Reshaping a minibinder's interface with a DUF86 domain-containing protein

The surface covered by this binder was a mostly helical patch on a DUF86 domain-containing protein from Bacillota. It ran along one helix, through a short loop and onto further helical structure, mixing hydrophobic side chains with polar and charged ones. The binder was a helical miniprotein of 64 residues. All structures and binding effects described here were computed, not measured.

Target sequence: MVDKDILQRKLTFIDLKLRNLETLRLMERQEFLANFQFVDAAKYNLQVCIEALIDISNHVVARERWGIPGTSVDVVKLLVKHGVLNKDKELSLVQMVKFRNRIVHLYQEVDDNEIYRILQENLDDIRGFIQGVMATFIE

Starting binder: MTPRQKRERRLRQLADRLEKAGAGMTPEKRSRIAKLFALAMLARASDEEAFQRLADEAERELDQ

Co-folded model of the target and the binder:
Amino acid sequence: MVDKDILQRKLTFIDLKLRNLETLRLMERQEFLANFQFVDAAKYNLQVCIEALIDISNHVVARERWGIPGTSVDVVKLLVKHGVLNKDKELSLVQMVKFRNRIVHLYQEVDDNEIYRILQENLDDIRGFIQGVMATFIE
Amino acid sequence: MTPRQKRERRLRQLADRLEKAGAGMTPEKRSRIAKLFALAMLARASDEEAFQRLADEAERELDQ
């Protein structure tokens, strides 16, 4: 059974990082790409935000005893299987987990244009994750 | 509240204001405020004066 106080702390943390990203997305493309510090801030907040998503997912799966995931992708799929996440969000969230692996292991291969695109197009997927976990376990 | 928690709270408040003001603001002004937010966020924990200066400037832009 999930501990609501622990889960709420984790949700507050991911929400904070997501809000940072939602502010960075408001920067015009030329301005964002002109300063490596802005790109690095986005990379950092994305990495930490997705790591928090994985951490929340692992916490839920363990406390509910929904199995032993072999990878971080598997843990997202378990949340879909058990109805915490909408099936139509599965692909995008799996891609975000894989993207975090690229930041951690292949930092130099992550294109700045890809970061800007993620800020414009994929933050709602993370917000949907937060909402799904809240709806299921916090009420 | 710790100094770190106060800085995070202020950044959250600025982000909320910027989101709410978004439709009534030119893209150029929005980008300028987002830049000030990013620089404030990047200010080192030991550089409280830089954080407050950048956050104050972002707030002044929002007040206009």
């Amino acid at each position: 059974m999930v501990d609501k106080d622990i889960l709420q702390r984790k949700l507050t943390f991911i929400d904070l990082k997501l809000r940072n990203l939602e502010t960075l997305r408001l920067m015009e493309r030329q301005e964002f790409l002109a300063n490596f510090q802005f790109v690095d801030a986005a990379k950092y907040n994305l990495q930490v935000c997705i790591e928090a998503l994985i951490d929340i997912s692992n916490h839920v799966v363990a406390r509910e005893r929904w199995g032993i995931p072999g990878t971080s992708v598997d843990v997202v799929k378990l949340l879909v299987k058990h109805g915490v996440l909408n099936k139509d969000k599965e692909l995008s969230l799996v891609q975000m987990v894989k993207f975090r692996n690229r930041i951690v292991h292949l930092y130099q291969e992550v294109d700045d244009n890809e970061i800007y695109r993620i800020l414009q197009e994929n933050l709602d997927d993370i917000r949907g994750f937060i909402q799904g976990v809240m709806a299921t376990f916090i009420e | 509240m710790t100094p770190r928690q106060k800085r995070e709270r202020r950044l959250r408040q600025l982000a909320d204001r910027l989101e709410k003001a978004g439709a009534g603001m030119t893209p150029e002004k929005r980008s300028r405020i987002a830049k000030l937010f990013a620089l404030a966020m990047l200010a080192r924990a030991s550089d409280e004066e830089a954080f407050q200066r950048l956050a104050d400037e972002a707030e002044r832009e929002l007040d206009q």

In the starting model, the binder's first helix met target L16, R19 and L26, while its second helix covered residues from target N20 to A41. Each variant was built on the best design so far, called the incumbent, and compared with it. Changes were carried forward only when a variant became the incumbent.

1. Following E8L, the target was predicted to be bound less well than by the starting design. Binder E8, in the first helix, had rested against target L16, whereas leucine found no lasting contact. A hydrophobic neighbour was thus no guarantee that a hydrophobic side chain would pack, and E8 stayed.

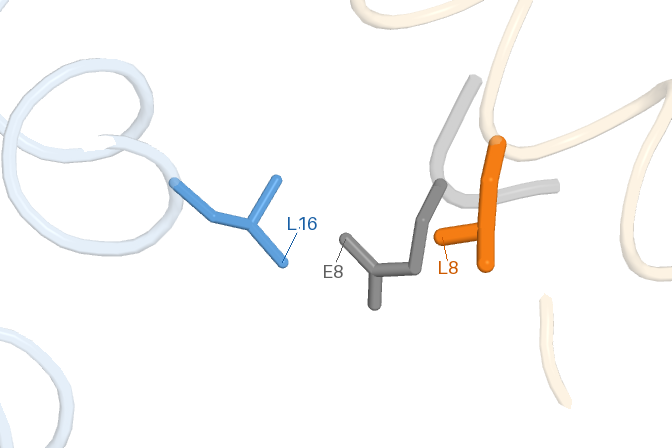
Binder change E8L beside target L16, with the old side chain in gray, the new one in orange and the target in blue. Throughout, dashed lines are the polar contacts of just the one model drawn; the text counts only contacts that most of the models share.

2. The E19H form of the binder gripped the target more tightly in the prediction. Glutamate at this first-helix position had no steady partner, but histidine lay against target E22 and L26 and hydrogen-bonded to target T23. The ring plausibly added packing and polar contact while removing a negative charge near target E22. This variant became the incumbent.

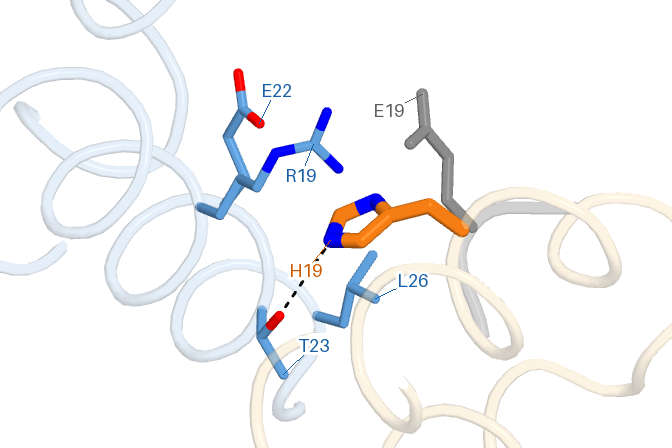
Binder change E19H with target R19, E22, T23 and L26.

3. L18I/K35G was flagged as probably far looser in predicted binding than the incumbent. Binder L18, in the first helix, had touched target L26, and binder K35, in the second, had lain against target F38. The variant could not be placed reliably on the target. Glycine removes side-chain packing and can destabilize a helix, but its effect could not be separated from that of the isoleucine. Neither change was kept.

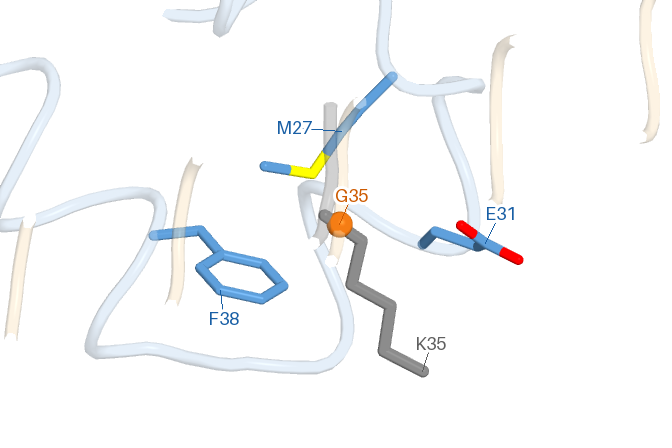
Binder change K35G, with the variant laid onto the earlier design's pose, near target M27, E31 and F38.

4. After P27H, the binder was expected to hold the target far more loosely than the incumbent did. Binder P27, early in the second helix, had only grazed target E28. Histidine packed against that glutamate and hydrogen-bonded to it, but binder A34 lost its contact with target M27. The new bond may have come at the expense of the helix's seating, and proline was retained.

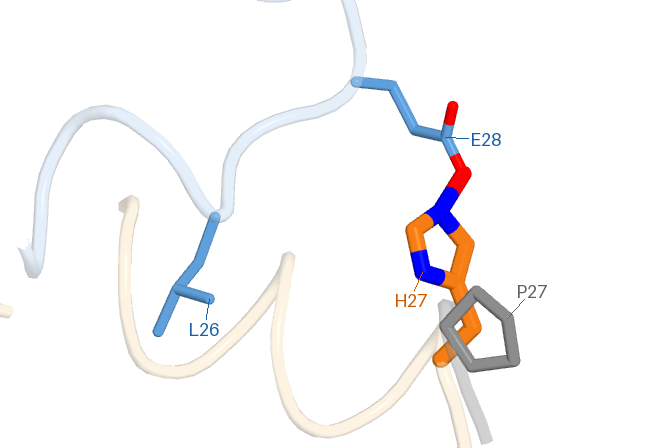
Binder change P27H with target L26 and E28.

5. The computed flag on K35D was a possible large loss of affinity. Binder K35 had packed against target F38, and with aspartate no dependable bound arrangement emerged. Aspartate lacks lysine's long hydrocarbon stem and would bring a negative charge near target E31, either of which could account for the result. The incumbent stood.

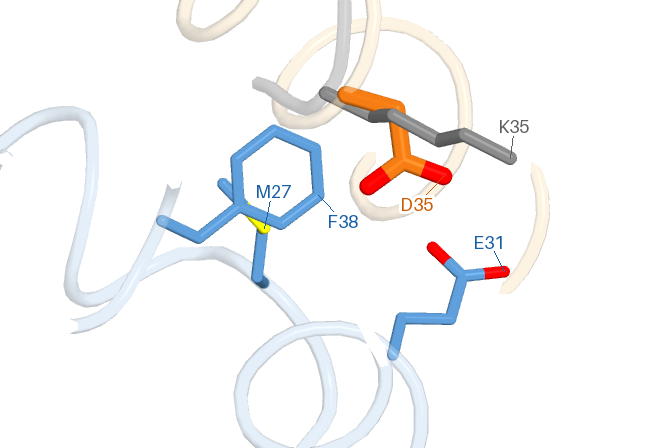
Binder change K35D, superimposed on the earlier design's pose, with target M27, E31 and F38.

6. Following R12Y, the target was predicted to be bound about as well as by the incumbent. Binder R12, in the first helix, had placed its positive charge close to target R19. Tyrosine removed that pairing and packed against target L16 and R19. These seemingly better contacts did not explain the unchanged outcome, and R12 stayed.

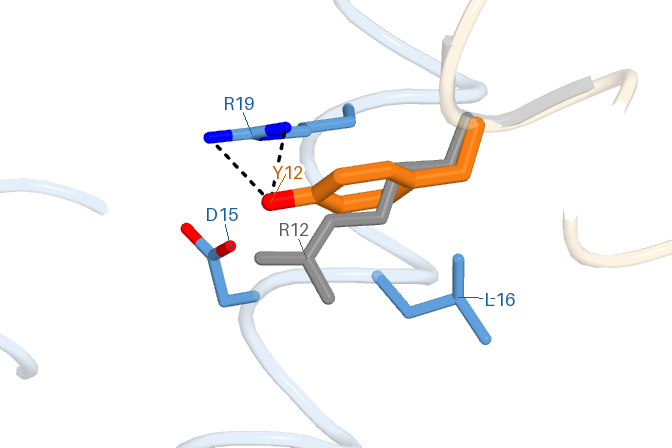
Binder change R12Y with target D15, L16 and R19.

7. The A15Q/R44V form was modelled as gripping the target more tightly. Binder A15, in the first helix, had scarcely reached target T23. Glutamine packed against target R19 and hydrogen-bonded to its backbone, as well as to target N20 and T23. Binder position 44, in the second helix, had no stable contact before or after. Elsewhere, binder R12 gained contact with target L16, and binder F37 lost contact with target N20. Glutamine's amide, both a donor and an acceptor, offered a plausible explanation, but neither change was tested alone. Both entered the new incumbent.

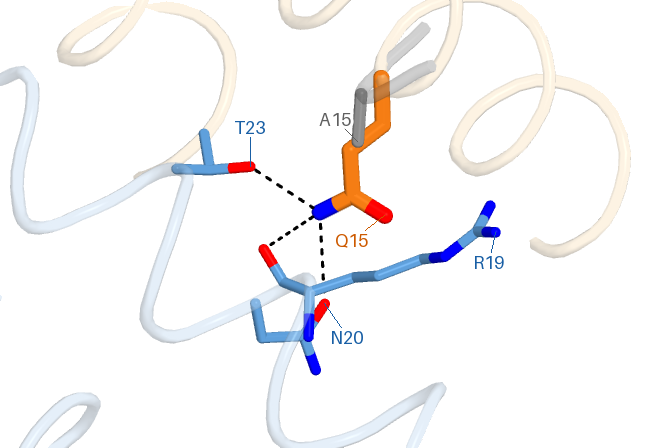
Binder change A15Q with target R19, N20 and T23.

8. H19Y/A38V was flagged as probably indistinguishable from the incumbent in predicted binding. Binder H19 had packed against target R19 and E22 and hydrogen-bonded to target T23, whereas tyrosine merely brushed the first two. In the second helix, binder A38 had touched target F38, and valine also reached target L24 and M27. A loss at one site may have offset a gain at the other, although the pair could not establish that. Neither was adopted.

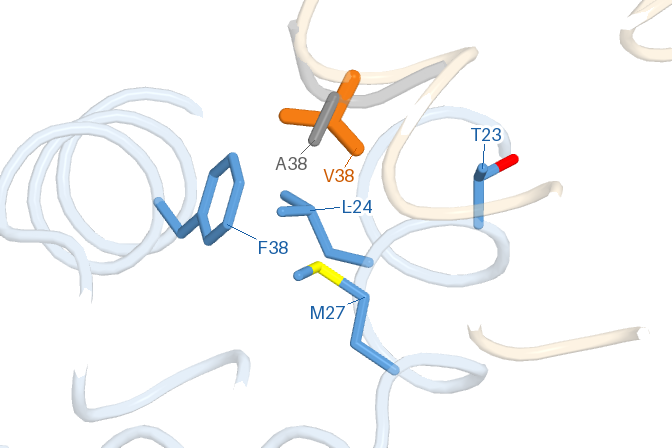
Binder change A38V with target T23, L24, M27 and F38.

9. After G22A, the binder was computed to hold the target more tightly than the incumbent did. Binder G22, in the first helix, had made no steady contact, while alanine's methyl group met target L26. Binder R12 also gained packing against target R19, and binder H19 bonded to the backbone of target T23, though binder Q15 lost its bond to the backbone of target R19. Added packing and alanine's preference for helices may both have helped. The change was carried forward.

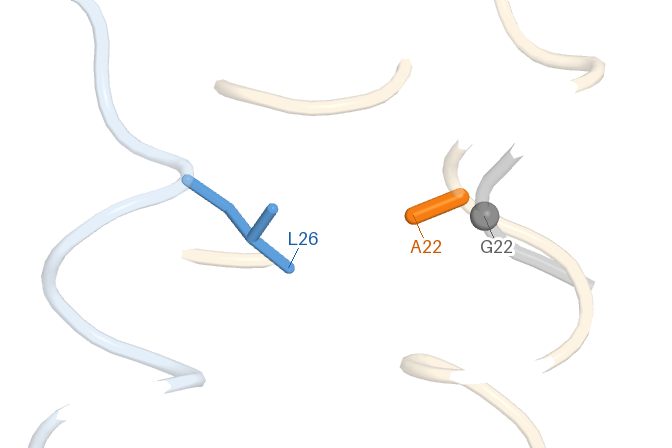
Binder change G22A beside target L26.

10. The prediction flagged E48A as possibly neutral for affinity. This third-helix position had no lasting target contact with either side chain, which fitted the outcome. Elsewhere, binder L42 picked up target F38, and binder R12 stopped packing against target R19. The incumbent kept E48.

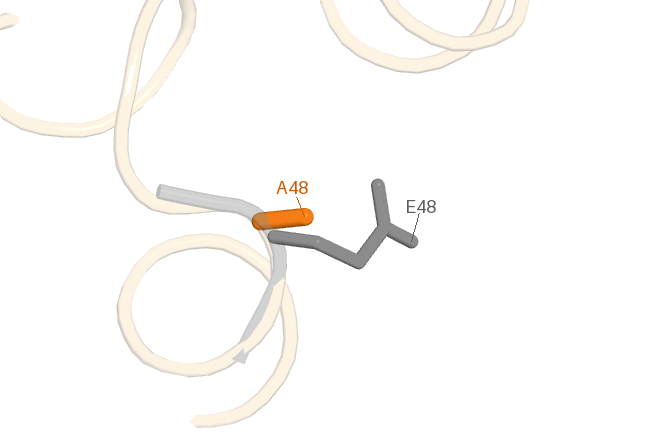
Binder change E48A, with no target residue close enough to be drawn.

11. Following R30Y, the target was expected to be bound far less well than by the incumbent. Binder R30, in the second helix, had leaned on target L26, and the tyrosine variant yielded no trustworthy complex. A rigid ring may have fitted poorly where a flexible chain had lain, but there were no reliable new contacts to confirm this. Arginine remained.

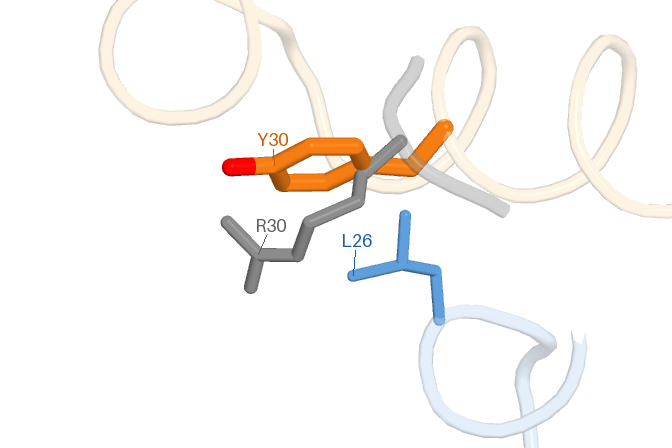
Binder change R30Y beside target L26.

12. The Q15K form gripped the target far less tightly in the prediction. Binder Q15 had packed against target R19 and hydrogen-bonded to target N20 and T23, and lysine preserved only the bond to N20. Binder H19 also lost its bond to the backbone of target T23. Lysine cannot accept hydrogen bonds as an amide does, and its charge may have been unwelcome beside target R19. The change was dropped.

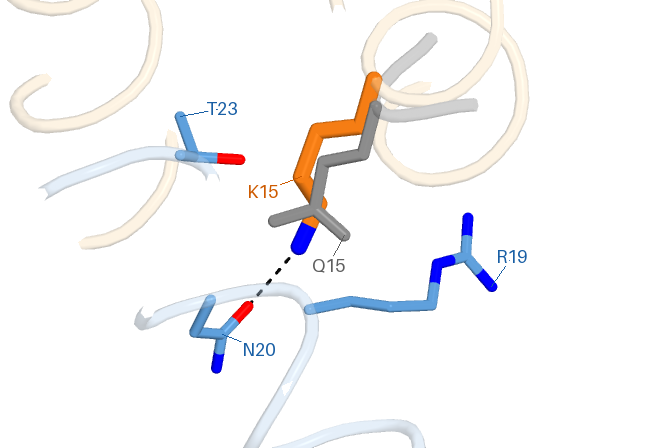
Binder change Q15K with target R19, N20 and T23.

13. L39M was flagged as probably level with the incumbent in computed affinity. Leucine and methionine at this second-helix position both rested against target F38, although binder R12 lost its packing against target R19 in the variant. The site appeared to accept either similarly sized hydrophobic side chain, and L39 was retained.

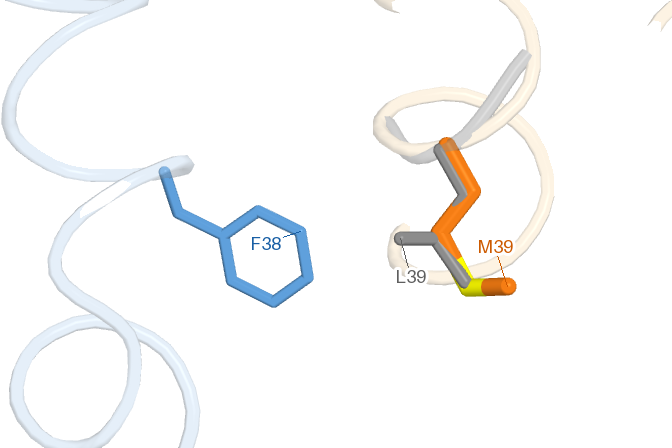
Binder change L39M beside target F38.

14. After Q13D/Q15Y, the binder was predicted to hold the target far more loosely than the incumbent did. Binder position 13, in the first helix, had no steady contact in either form. Binder Y15 still packed against target R19 but hydrogen-bonded to target E22 instead of N20 and T23. Binder H19 gained target L26 while losing target R19 and the backbone bond to target T23, and binder R12's charge no longer sat near target R19. Disrupted hydrogen bonding was a plausible cause, though the aspartate could also have contributed. Both changes were discarded.

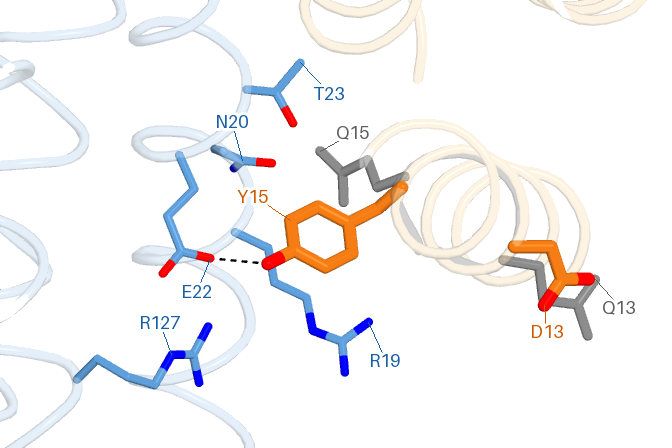
Binder changes Q13D/Q15Y with target R19, N20, E22, T23 and R127.

15. The computed flag on F37T was a possible gain in affinity. Both side chains at this second-helix position packed against target T23. Binder L42 gained contact with target F38, and binder R12 ceased packing against target R19. The smaller threonine may have let the helix settle more comfortably, though the local contact alone did not explain the gain. This variant became the incumbent.

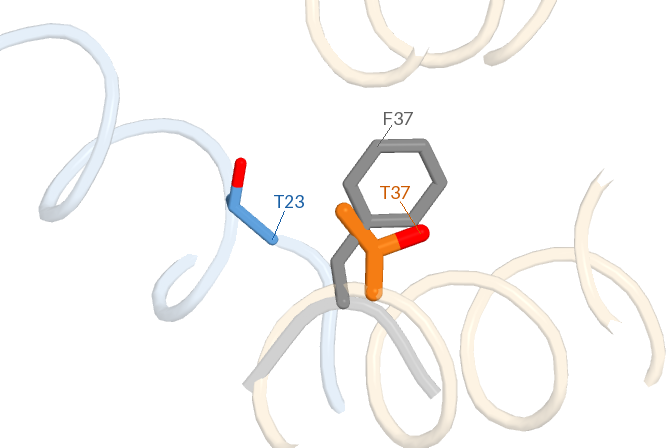
Binder change F37T beside target T23.

16. Following A34I, the target was modelled as bound far less well than by the incumbent. Isoleucine, like alanine at this second-helix position, touched target L26 and M27. However, binder A22 and R30 both lost target L26, and binder H19 lost target R19, even as binder R12 regained it. The branched side chain probably wedged apart a closely fitted region, and A34 stayed.

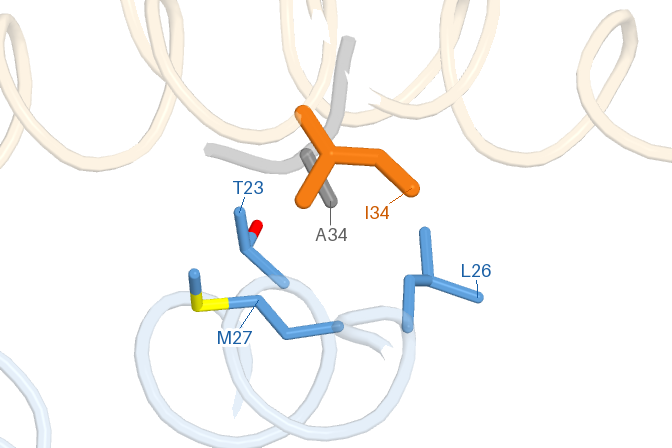
Binder change A34I with target T23, L26 and M27.

17. The Q15N/K35S form was predicted to grip the target far less tightly. In the incumbent, binder Q15 packed against target R19 and hydrogen-bonded to target N20, while binder K35 lay against target E31 and F38 and formed a salt bridge with the glutamate. The variant had no convincing bound position. Both replacements were shorter and may have failed to reach these partners, but their separate effects were unknown. Neither was kept.

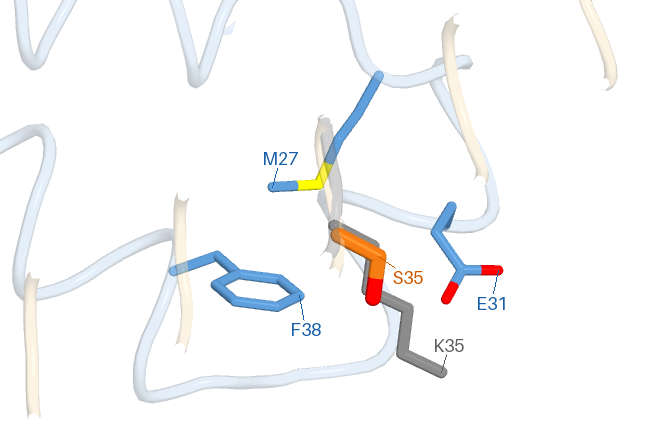
Binder change K35S, with the variant placed on the earlier design's pose, near target M27, E31 and F38.

The best design overall was variant 15, which carried A15Q/E19H/G22A/F37T/R44V. It was predicted to bind far better than the starting design, and its interface was modelled with confidence.

Final binder: MTPRQKRERRLRQLQDRLHKAAAGMTPEKRSRIAKLTALAMLAVASDEEAFQRLADEAERELDQ

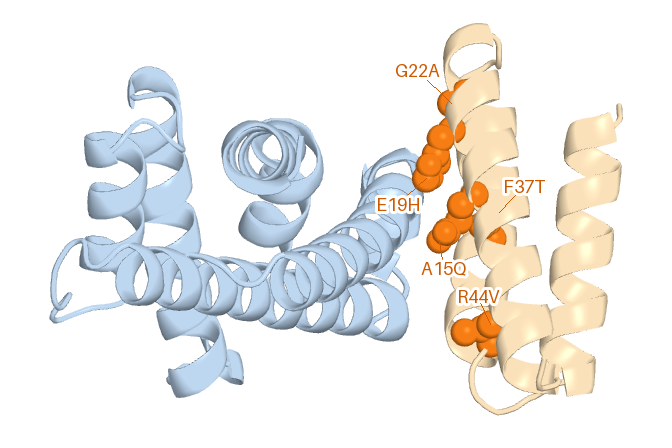
The whole final complex, with the target in pale blue, the binder in pale orange and side chains that differ from the start as orange spheres.

Along the binder's first helix, the predictions favored hydrogen-bonding side chains of suitable reach: Q15 against target R19 and N20, and H19 against target R19, E22 and T23. Binder R12 covered target L16, where tyrosine did about as well. Around target L26 and M27, they favored close packing, with small alanines at binder positions 22 and 34 alongside L18 and the flexible R30. Binder S31 bonded to the backbone of target E28, and threonine was preferred to phenylalanine at binder position 37.

Further along the second helix, the favored design kept binder K35, whose long stem and positive tip suited target F38 and E31. Hydrophobic binder residues A38, L39 and L42 surrounded target F38, while binder M41 covered target N20 and L24. Binder S31, M41 and L42 were never varied, so their preferences remained untested.

The predictions argued against leucine at binder position 8, lysine at 15, histidine at 27, tyrosine at 30, isoleucine at 34 and aspartate at 35. Every variant that replaced binder Q15 or K35 fared far worse in predicted binding, although several carried a second change. Overall, the predictions favored side chains that reached a target partner while leaving the packing around target L26, M27 and F38 intact.